The target is an SH3b domain-containing protein from Streptomyces, and the sequence used may be just one domain of it.

Target sequence: MRTPARLVALTSAALLTTGGATLAVAPTASAVSMPSKCQYAWNTPHYAKTTAVVNLRTGPSTSYSSKGNLSKRTRFTHYCIAYPHGKNWAWGKVTSGPNKGKRGWVYYKYLTL

The site combines strand residues, including Tyr40, Arg57, Ile81, Trp89 and Tyr107, with loop residues such as Trp42, His85 to Asn88 and Tyr108 to Leu111. The binder is a 121-residue nanobody with three binding loops, CDR1 to CDR3.

Starting design: QVQLQESGGGLVQPGGSLRLSCAASGFKIGEYEMYWVRQAPEKGLEWVSTIMHFYHITYYKESVKGRFTVSRDNAKNTLYLQMNSLKPEDAAQYYCATDDPGDTDGDIRYRGQGTQVTVSS

Predicted starting complex, target first:
């Protein structure tokens, strides 16, 4: 059984200098909050494009509502998949076109890297 | 024309092993998600295993995880299922499968004739 939803985070540090001692400050990175339905996660962004007109859905099957259609060659950044009954659905964020910024599930068959 | 031909089934004792093969023609097996499914008498199709066309990631039905291994050889255009530690509940007709390219509902459209796995008591 794969662990559901994972967070991607980077450590933070502050750089302060007193009397020759130095504390380093690392950049703060945003964590990606993944849906609990994720069954496999890369913990890093994976860039893809759609290969057909596809629904952006609220969940990882055709029984879930559509949030709109994505045109062919819409950029989609994904972080996890779910595979109910063995069929892969990717969860991520639309990064081009009229639906830019929306998050949701896309049937993985219609993604190319 | 898409064609899938399963082989390697047979009669085995509980705890035994079989290796199923699925020879594909009409498409490149490495460009599609491929599935193993099975059907016992008077039951519907049951998903067993998936191999992704990207990342070489595999998935298994929980009851076969750790016992079954799906793989493929793209040069031979052949999908495999290594079945170890076979149990009576694994007895079924086994099919390799892939989706219709235009299928938006996820139904499996292409499968072969299947190969029978029988586990004797």
């Amino acid at each position: 059984m794969r662990t559901p939803a994972r967070l991607v985070a980077l450590t933070s540090a502050a750089l302060l200098t007193t009397g020759g001692a130095t504390l380093a400050v690392a950049p703060t990175a945003s964590a990606v909050s993944m849906p609990s339905k994720c069954q496999y996660a890369w913990n890093t962004p994976h860039y893809a494009k759609t290969t057909a007109v596809v629904n952006l859905r609220t969940g990882p099957s055709t029984s879930y509502s559509s949030k709109g259609n994505l045109s062919k060659r819409t950029r989609f950044t994904h972080y996890c998949i779910a595979y109910p009954h063995g069929k892969n659905w990717a969860w991520g964020k639309v990064t081009s076109g009229p639906n830019k910024g929306k998050r949701g599930w896309v049937y993985y068959k219609y993604l190319t890297l | 024309q898409v064609q899938l031909q399963e082989s390697g089934g047979g009669l085995v004792q509980p705890g035994g092993s079989l290796r199923l093969s699925c020879a594909a023609s009409g498409f490149k097996i490495g460009e599609y998600e491929m599935y193993w499914v099975r059907q016992a008498p008077e039951k519907g199709l049951e998903w067993v295993s998936t191999i992704m066309h990207f990342y070489h990631i595999t998935y298994y039905k929980e009851s076969v995880k750790g016992r079954f291994t799906v793989s493929r050889d793209n040069a031979k255009n052949t999908l495999y299922l290594q079945m170890n530690s076979l149990k009576p509940e694994d007895a079924a007709q086994y099919y390799c499968a892939t989706d219709d390219p235009g299928d938006t509902d996820g139904d499996i459209r292409y499968r072969g004739q299947g190969t029978q796995v029988t586990v004797s008591s």

Numbering runs sequentially along each chain. All structures and outcomes here are computed, and none was measured in an experiment. Each variant is built from and compared with the reference, the best design so far.

Problem: What verdict would you give Y59S, in CDR2, for binding the target?

Solution: Unfavourable; predicted binding goes down. Serine gives up an aromatic ring, but neither this variant nor the starting design can be placed reliably on the target, so no lost contact can be identified.

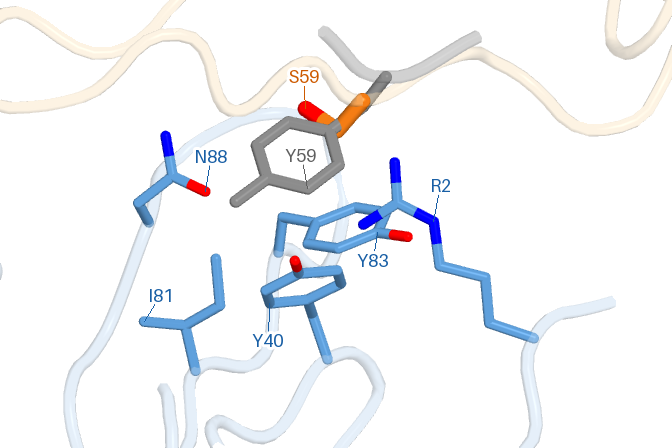
Y59S near target Tyr40, Ile81 and Tyr83, with the old side chain gray, the new one orange and target residues blue. Here and below, any dashes link polar atoms that lie close in one sampled model; some don't hold up in repeat predictions, and the text doesn't count them.

Problem: What does T58I, in CDR2, do to the strength of the complex?

Solution: It weakens the modelled complex. Isoleucine keeps threonine's branching but replaces its hydroxyl with hydrocarbon. With the binder's placement uncertain, the cause is unknown.

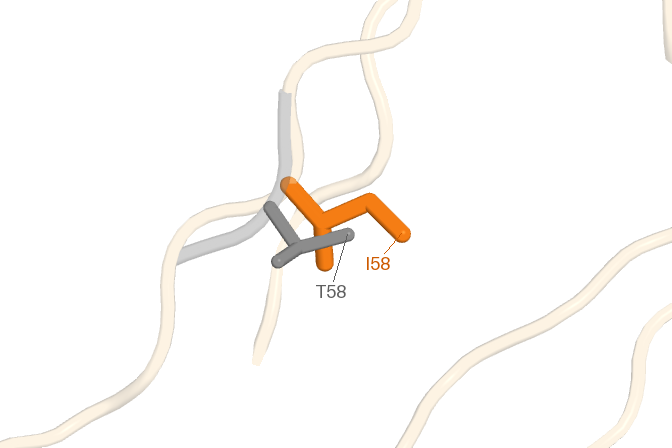
T58I, with no target residue near enough to draw.

Problem: If we make E33T in CDR1 with Y55N and Y59W in CDR2, do we lose affinity?

Solution: Yes, predicted affinity falls. The binder loses a charge and one ring while another ring grows. No dependable complex emerges, and the effects cannot be separated.

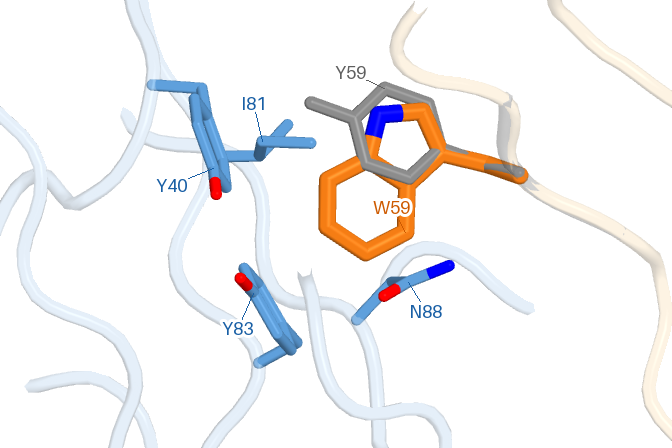
Y59W near target Tyr40, Ile81 and Tyr83, with the old binder laid onto the new pose.

Problem: Do H53I and F54L in CDR2, with D100K in CDR3, compromise binding?

Solution: Yes, computed binding is compromised. Two rings become aliphatic side chains and a charge is reversed, but there is no trustworthy geometry to show which change matters.

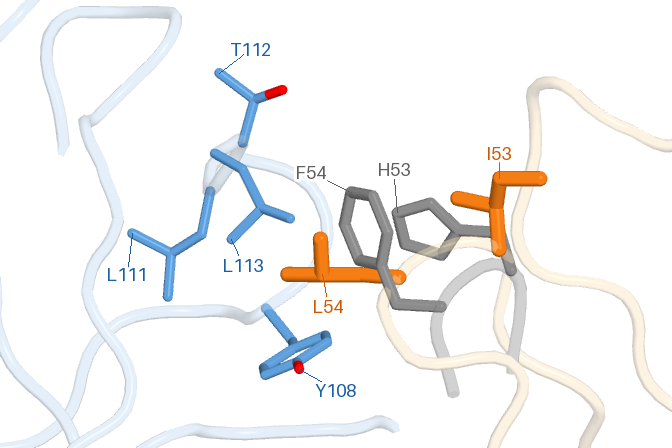
F54L and H53I near target Tyr108, Leu111 and Leu113.

Problem: What is your verdict on M52H, in CDR2?

Solution: Unfavourable; expected binding goes down. A flexible, nonpolar side chain becomes a polar ring. Its contacts are unresolved, and the starting design remains the reference.

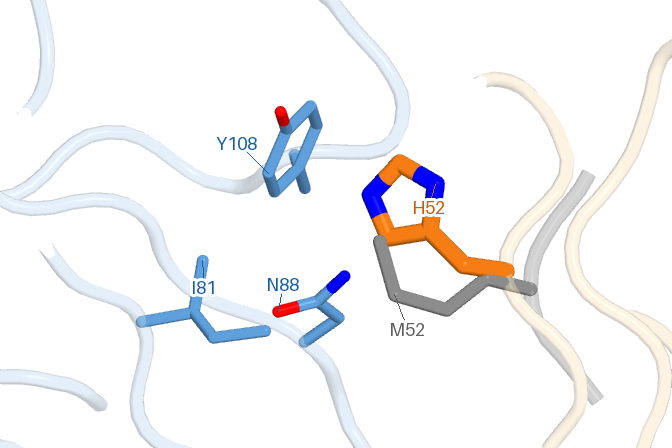
M52H near target Ile81, Asn88 and Tyr108.

Problem: What does H53R, in CDR2, do to the strength of the complex?

Solution: It strengthens the predicted complex, and this variant becomes the reference. The binder now takes a defined position, with Arg53 hydrogen bonding to the backbone of target Tyr108, Lys109 and Leu111 and resting against Lys109. Arginine's length and multiple hydrogen bond donors probably let it reach backbone carbonyls that histidine cannot.

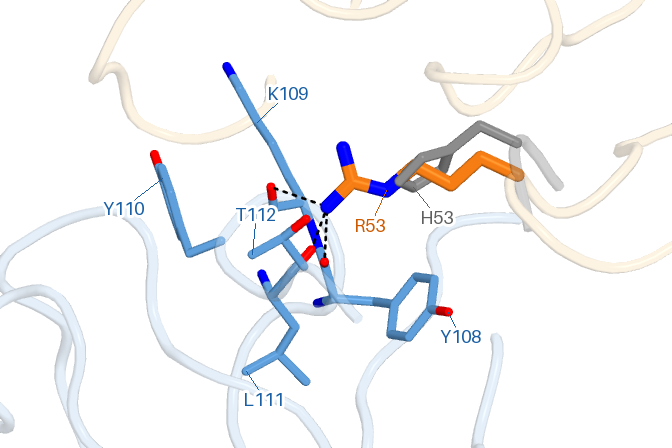
H53R beside the target stretch from Tyr108 to Thr112.

Problem: If we make D105E, in CDR3, do we lose affinity?

Solution: No, predicted affinity is about the same, and the change is not kept. Asp105 only grazes target Tyr107 and Tyr110. Glu105 makes a backbone hydrogen bond to Tyr110, but its longer side chain appears to find no charged partner.

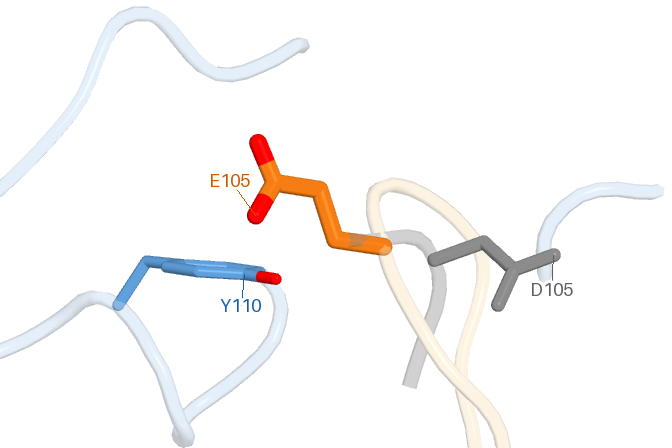
D105E beside target Tyr110.

Problem: Can you tell me if M52S, in CDR2, compromises binding?

Solution: Yes, modelled binding suffers. Met52 lies against target Trp42, Ile81 and Tyr108, whereas with serine the binder has no reliable placement. Since histidine also fares worse, this patch seems to prefer a sizeable nonpolar side chain.

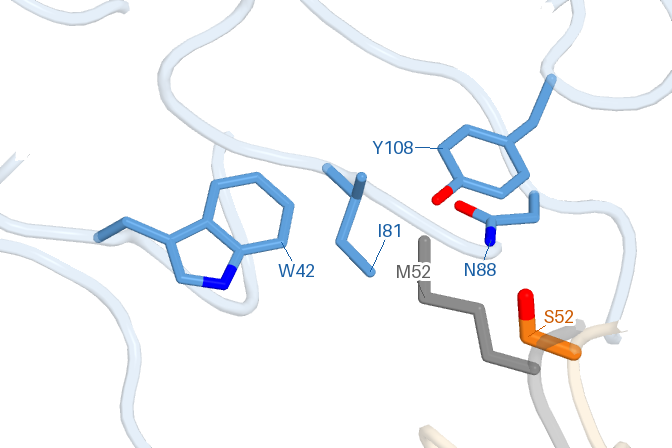
M52S near target Trp42, Ile81 and Tyr108.

Problem: How would you judge G102Q, in CDR3?

Solution: Neutral; predicted binding is flat, and the reference stands. Gly102 only brushes target Lys109, and glutamine finds no lasting partner, so the added side chain seems to contribute little.

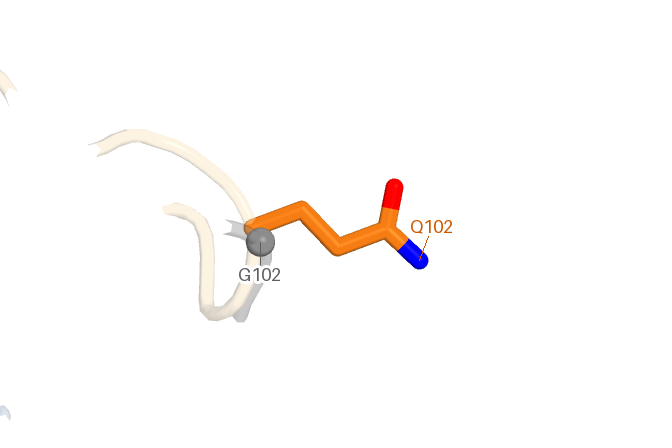
G102Q, with no target residue within drawing range.

Problem: What do Y55R in CDR2, and D99S and D107N in CDR3, do to the complex?

Solution: They weaken it greatly in the model, leaving the binder's position uncertain. In the reference, Tyr55 contacts target Trp42, His46 and Leu113 and hydrogen bonds to His46. Binder Asp99 forms a salt bridge with target Lys87, hydrogen bonds to Tyr107 and touches Lys109, while binder Asp107 hardly meets Lys87. Removing the ring could hurt, as could making the binder more positive near two lysines, but no change is isolated.

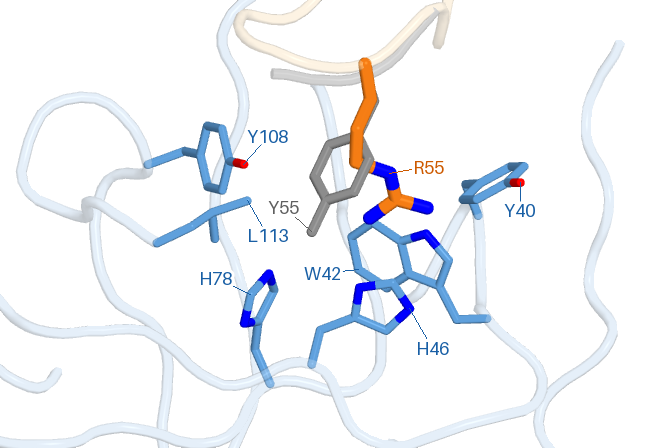
Y55R near target Trp42, His46 and Leu113, with the variant laid onto the earlier design's pose.

Problem: If we make R109Y, in CDR3, do we lose affinity?

Solution: No, we gain predicted affinity, and the change joins H53R in the reference. Arg109 has no persistent contact, whereas Tyr109 hydrogen bonds to the backbone of target His85 and lies against Lys87. A neutral ring plausibly suits that lysine better than another positive charge.

Elsewhere, binder Trp47 meets target Tyr83, binder Pro101 gains a backbone hydrogen bond to target Lys109, and binder Asp103 forms a salt bridge with target Lys87. Binder Arg53 stops packing against Lys109.

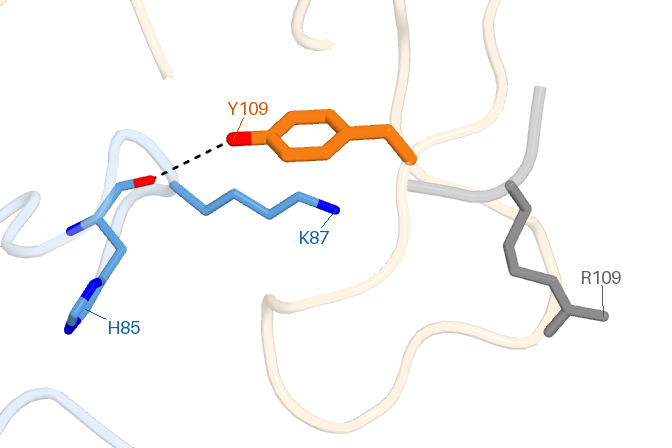
R109Y beside target His85 and Lys87.

Problem: Does D105E compromise binding when made on this reference?

Solution: It doesn't; it strengthens predicted binding and is kept. Asp105 here touches only target Thr62. Glu105 retains that contact, forms a salt bridge with target Arg57, hydrogen bonds to Asn55 and fits against Trp89 and Tyr107. Binder Arg53 and Asp103 gain packing with target Tyr108 and Tyr107 respectively, and binder Thr104 gains a backbone hydrogen bond to target Tyr110.

The same change is neutral before R109Y, which suggests that CDR3 now sits where one extra methylene brings the carboxylate within reach of partners.

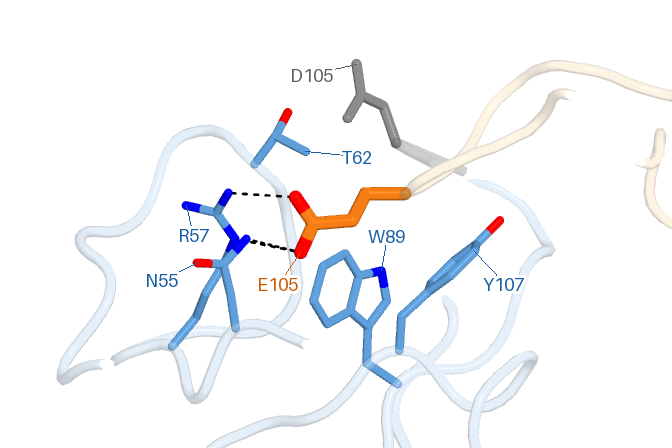
D105E among target Asn55, Arg57, Thr62, Trp89 and Tyr107.

Problem: What verdict would you give Y35F, in CDR1?

Solution: Strongly unfavourable; predicted binding drops sharply. Tyr35 leans on target Lys87, and Phe35 touches both Lys87 and Gly86, so local contacts do not explain the drop. Losing the hydroxyl may shift neighbouring loops: binder Pro101 loses its bond to target Lys109, and binder Asp103 separates from target Tyr107, although binder Arg53, Asp99 and Tyr109 gain hydrogen bonds.

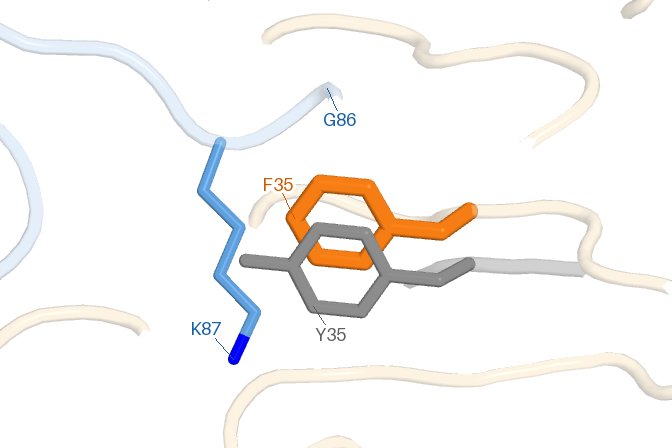
Y35F beside target Gly86 and Lys87.

Problem: What does D103F, in CDR3, do to the strength of the complex?

Solution: Nothing notable in the prediction, so aspartate stays. Asp103 has a salt bridge with target Lys87, a hydrogen bond and packing with Tyr107, and backbone bonds to Lys109 and Tyr110. Phe103 simply rests against Tyr110, and binder Pro101 and Gly106 also lose backbone bonds. Neighbours may compensate, as binder Asp99 engages target Tyr107 and binder Gly102 bonds to target Lys109.

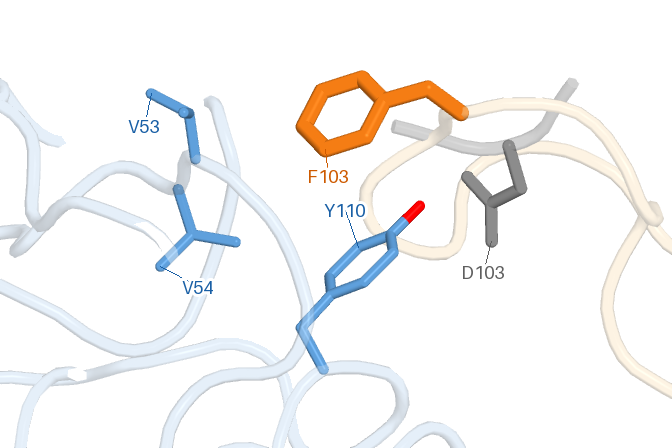
D103F near target Val53, Val54 and Tyr110, with the old binder laid onto the new pose.

Problem: If we make R53W, in CDR2, do we lose affinity?

Solution: Yes, predicted affinity falls steeply. Arg53 hydrogen bonds to the backbone of target Tyr108 and Leu111 and lies along Tyr108, while tryptophan holds no stable contact. Binder Glu33, Pro101 and Asp103 also lose contacts, despite gains at Tyr59 and Tyr109. A rigid ring apparently cannot replace arginine's reach and donors.

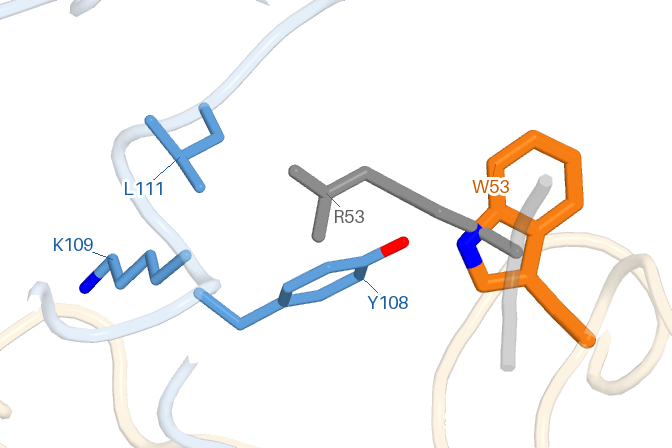
R53W near target Tyr108, Lys109 and Leu111.

Problem: Can you tell me if P101Q, in CDR3, compromises binding?

Solution: No, computed binding is about the same, and the reference stands. Proline's backbone hydrogen bond to target Lys109 gives way to a glancing contact. Binder Tyr109 gains a bond to the backbone of target His85, perhaps offsetting the loss.

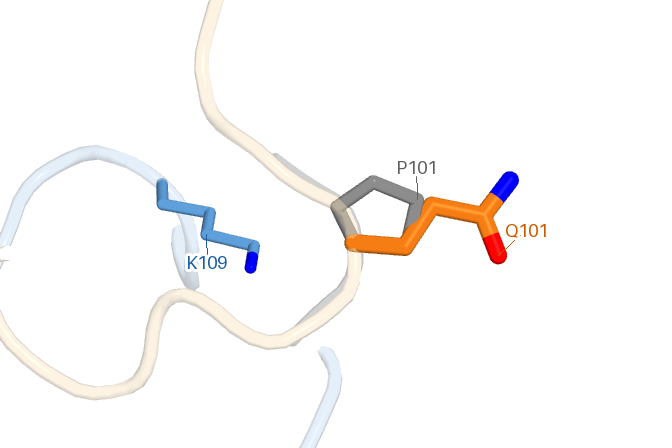
P101Q beside target Lys109.

Problem: How would you judge F54G in CDR2, with D107E and I108S in CDR3?

Solution: Favourable; predicted binding goes up, and all three are kept. Phe54 covers target Tyr108, Thr112 and Leu113, whereas glycine only skims Leu113. Binder Asp107 has faint contacts with target His85, Lys87 and Tyr107, while its glutamate replacement settles against Thr62. Binder Ser108 keeps isoleucine's backbone hydrogen bond to target Lys87.

Binder Met52, Arg53 and Asp99 gain contacts with target Trp42, Leu113 and Tyr107 respectively, while binder Tyr55, Pro101 and Asp103 lose others. Removing the phenyl ring may let CDR2 settle differently, but no single change can take the credit.

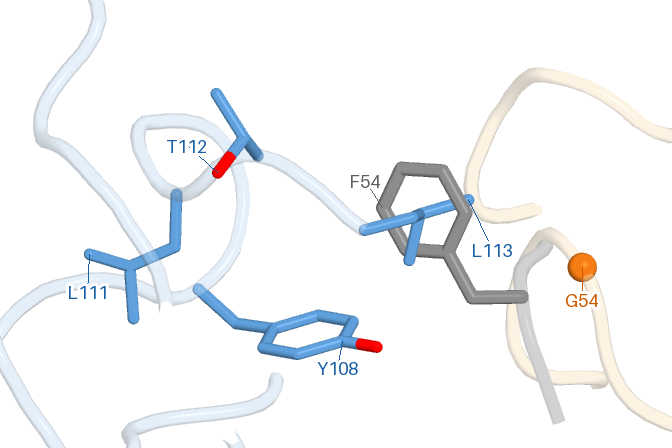
F54G near target Tyr108, Thr112 and Leu113.

This last variant is the best overall, with a confidently modelled interface and far better predicted binding than the start. It carries H53R, F54G, D105E, D107E, I108S and R109Y.

Final design: QVQLQESGGGLVQPGGSLRLSCAASGFKIGEYEMYWVRQAPEKGLEWVSTIMRGYHITYYKESVKGRFTVSRDNAKNTLYLQMNSLKPEDAAQYYCATDDPGDTEGESYYRGQGTQVTVSS

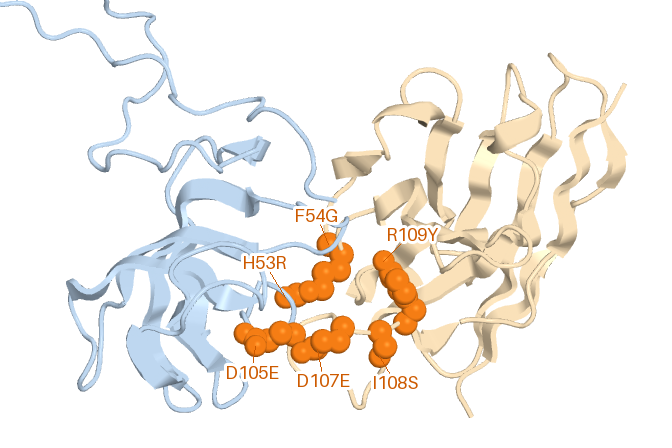
The final complex, with the target pale blue, the binder pale orange and side chains that differ from the start as orange spheres.

In CDR2, the predictions favour arginine at 53 to bond with the backbone of target Tyr108 and Leu111. Around it, nonpolar and aromatic side chains (binder Met52, Tyr55, Ile57 and Tyr59) cover the target patch of Tyr40, Trp42, Ile81, Tyr83 and Tyr108.

In CDR3, they favour tyrosine at 109 against target Lys87 and, with that in place, glutamate at 105 to reach target Arg57 and Asn55. Target Lys87 is also held by binder Tyr35, a salt bridge from Asp99 and backbone bonds from Gly106 and Ser108. Binder positions 101 to 103 tolerate the changes tried, and 54 needs no ring, at least alongside Glu107 and Ser108.

The predictions argue most strongly against tryptophan at 53, phenylalanine at 35 and the combination of Y55R, D99S and D107N. They also disfavour serine or histidine at 52 and, in the starting design, serine at 59 or isoleucine at 58.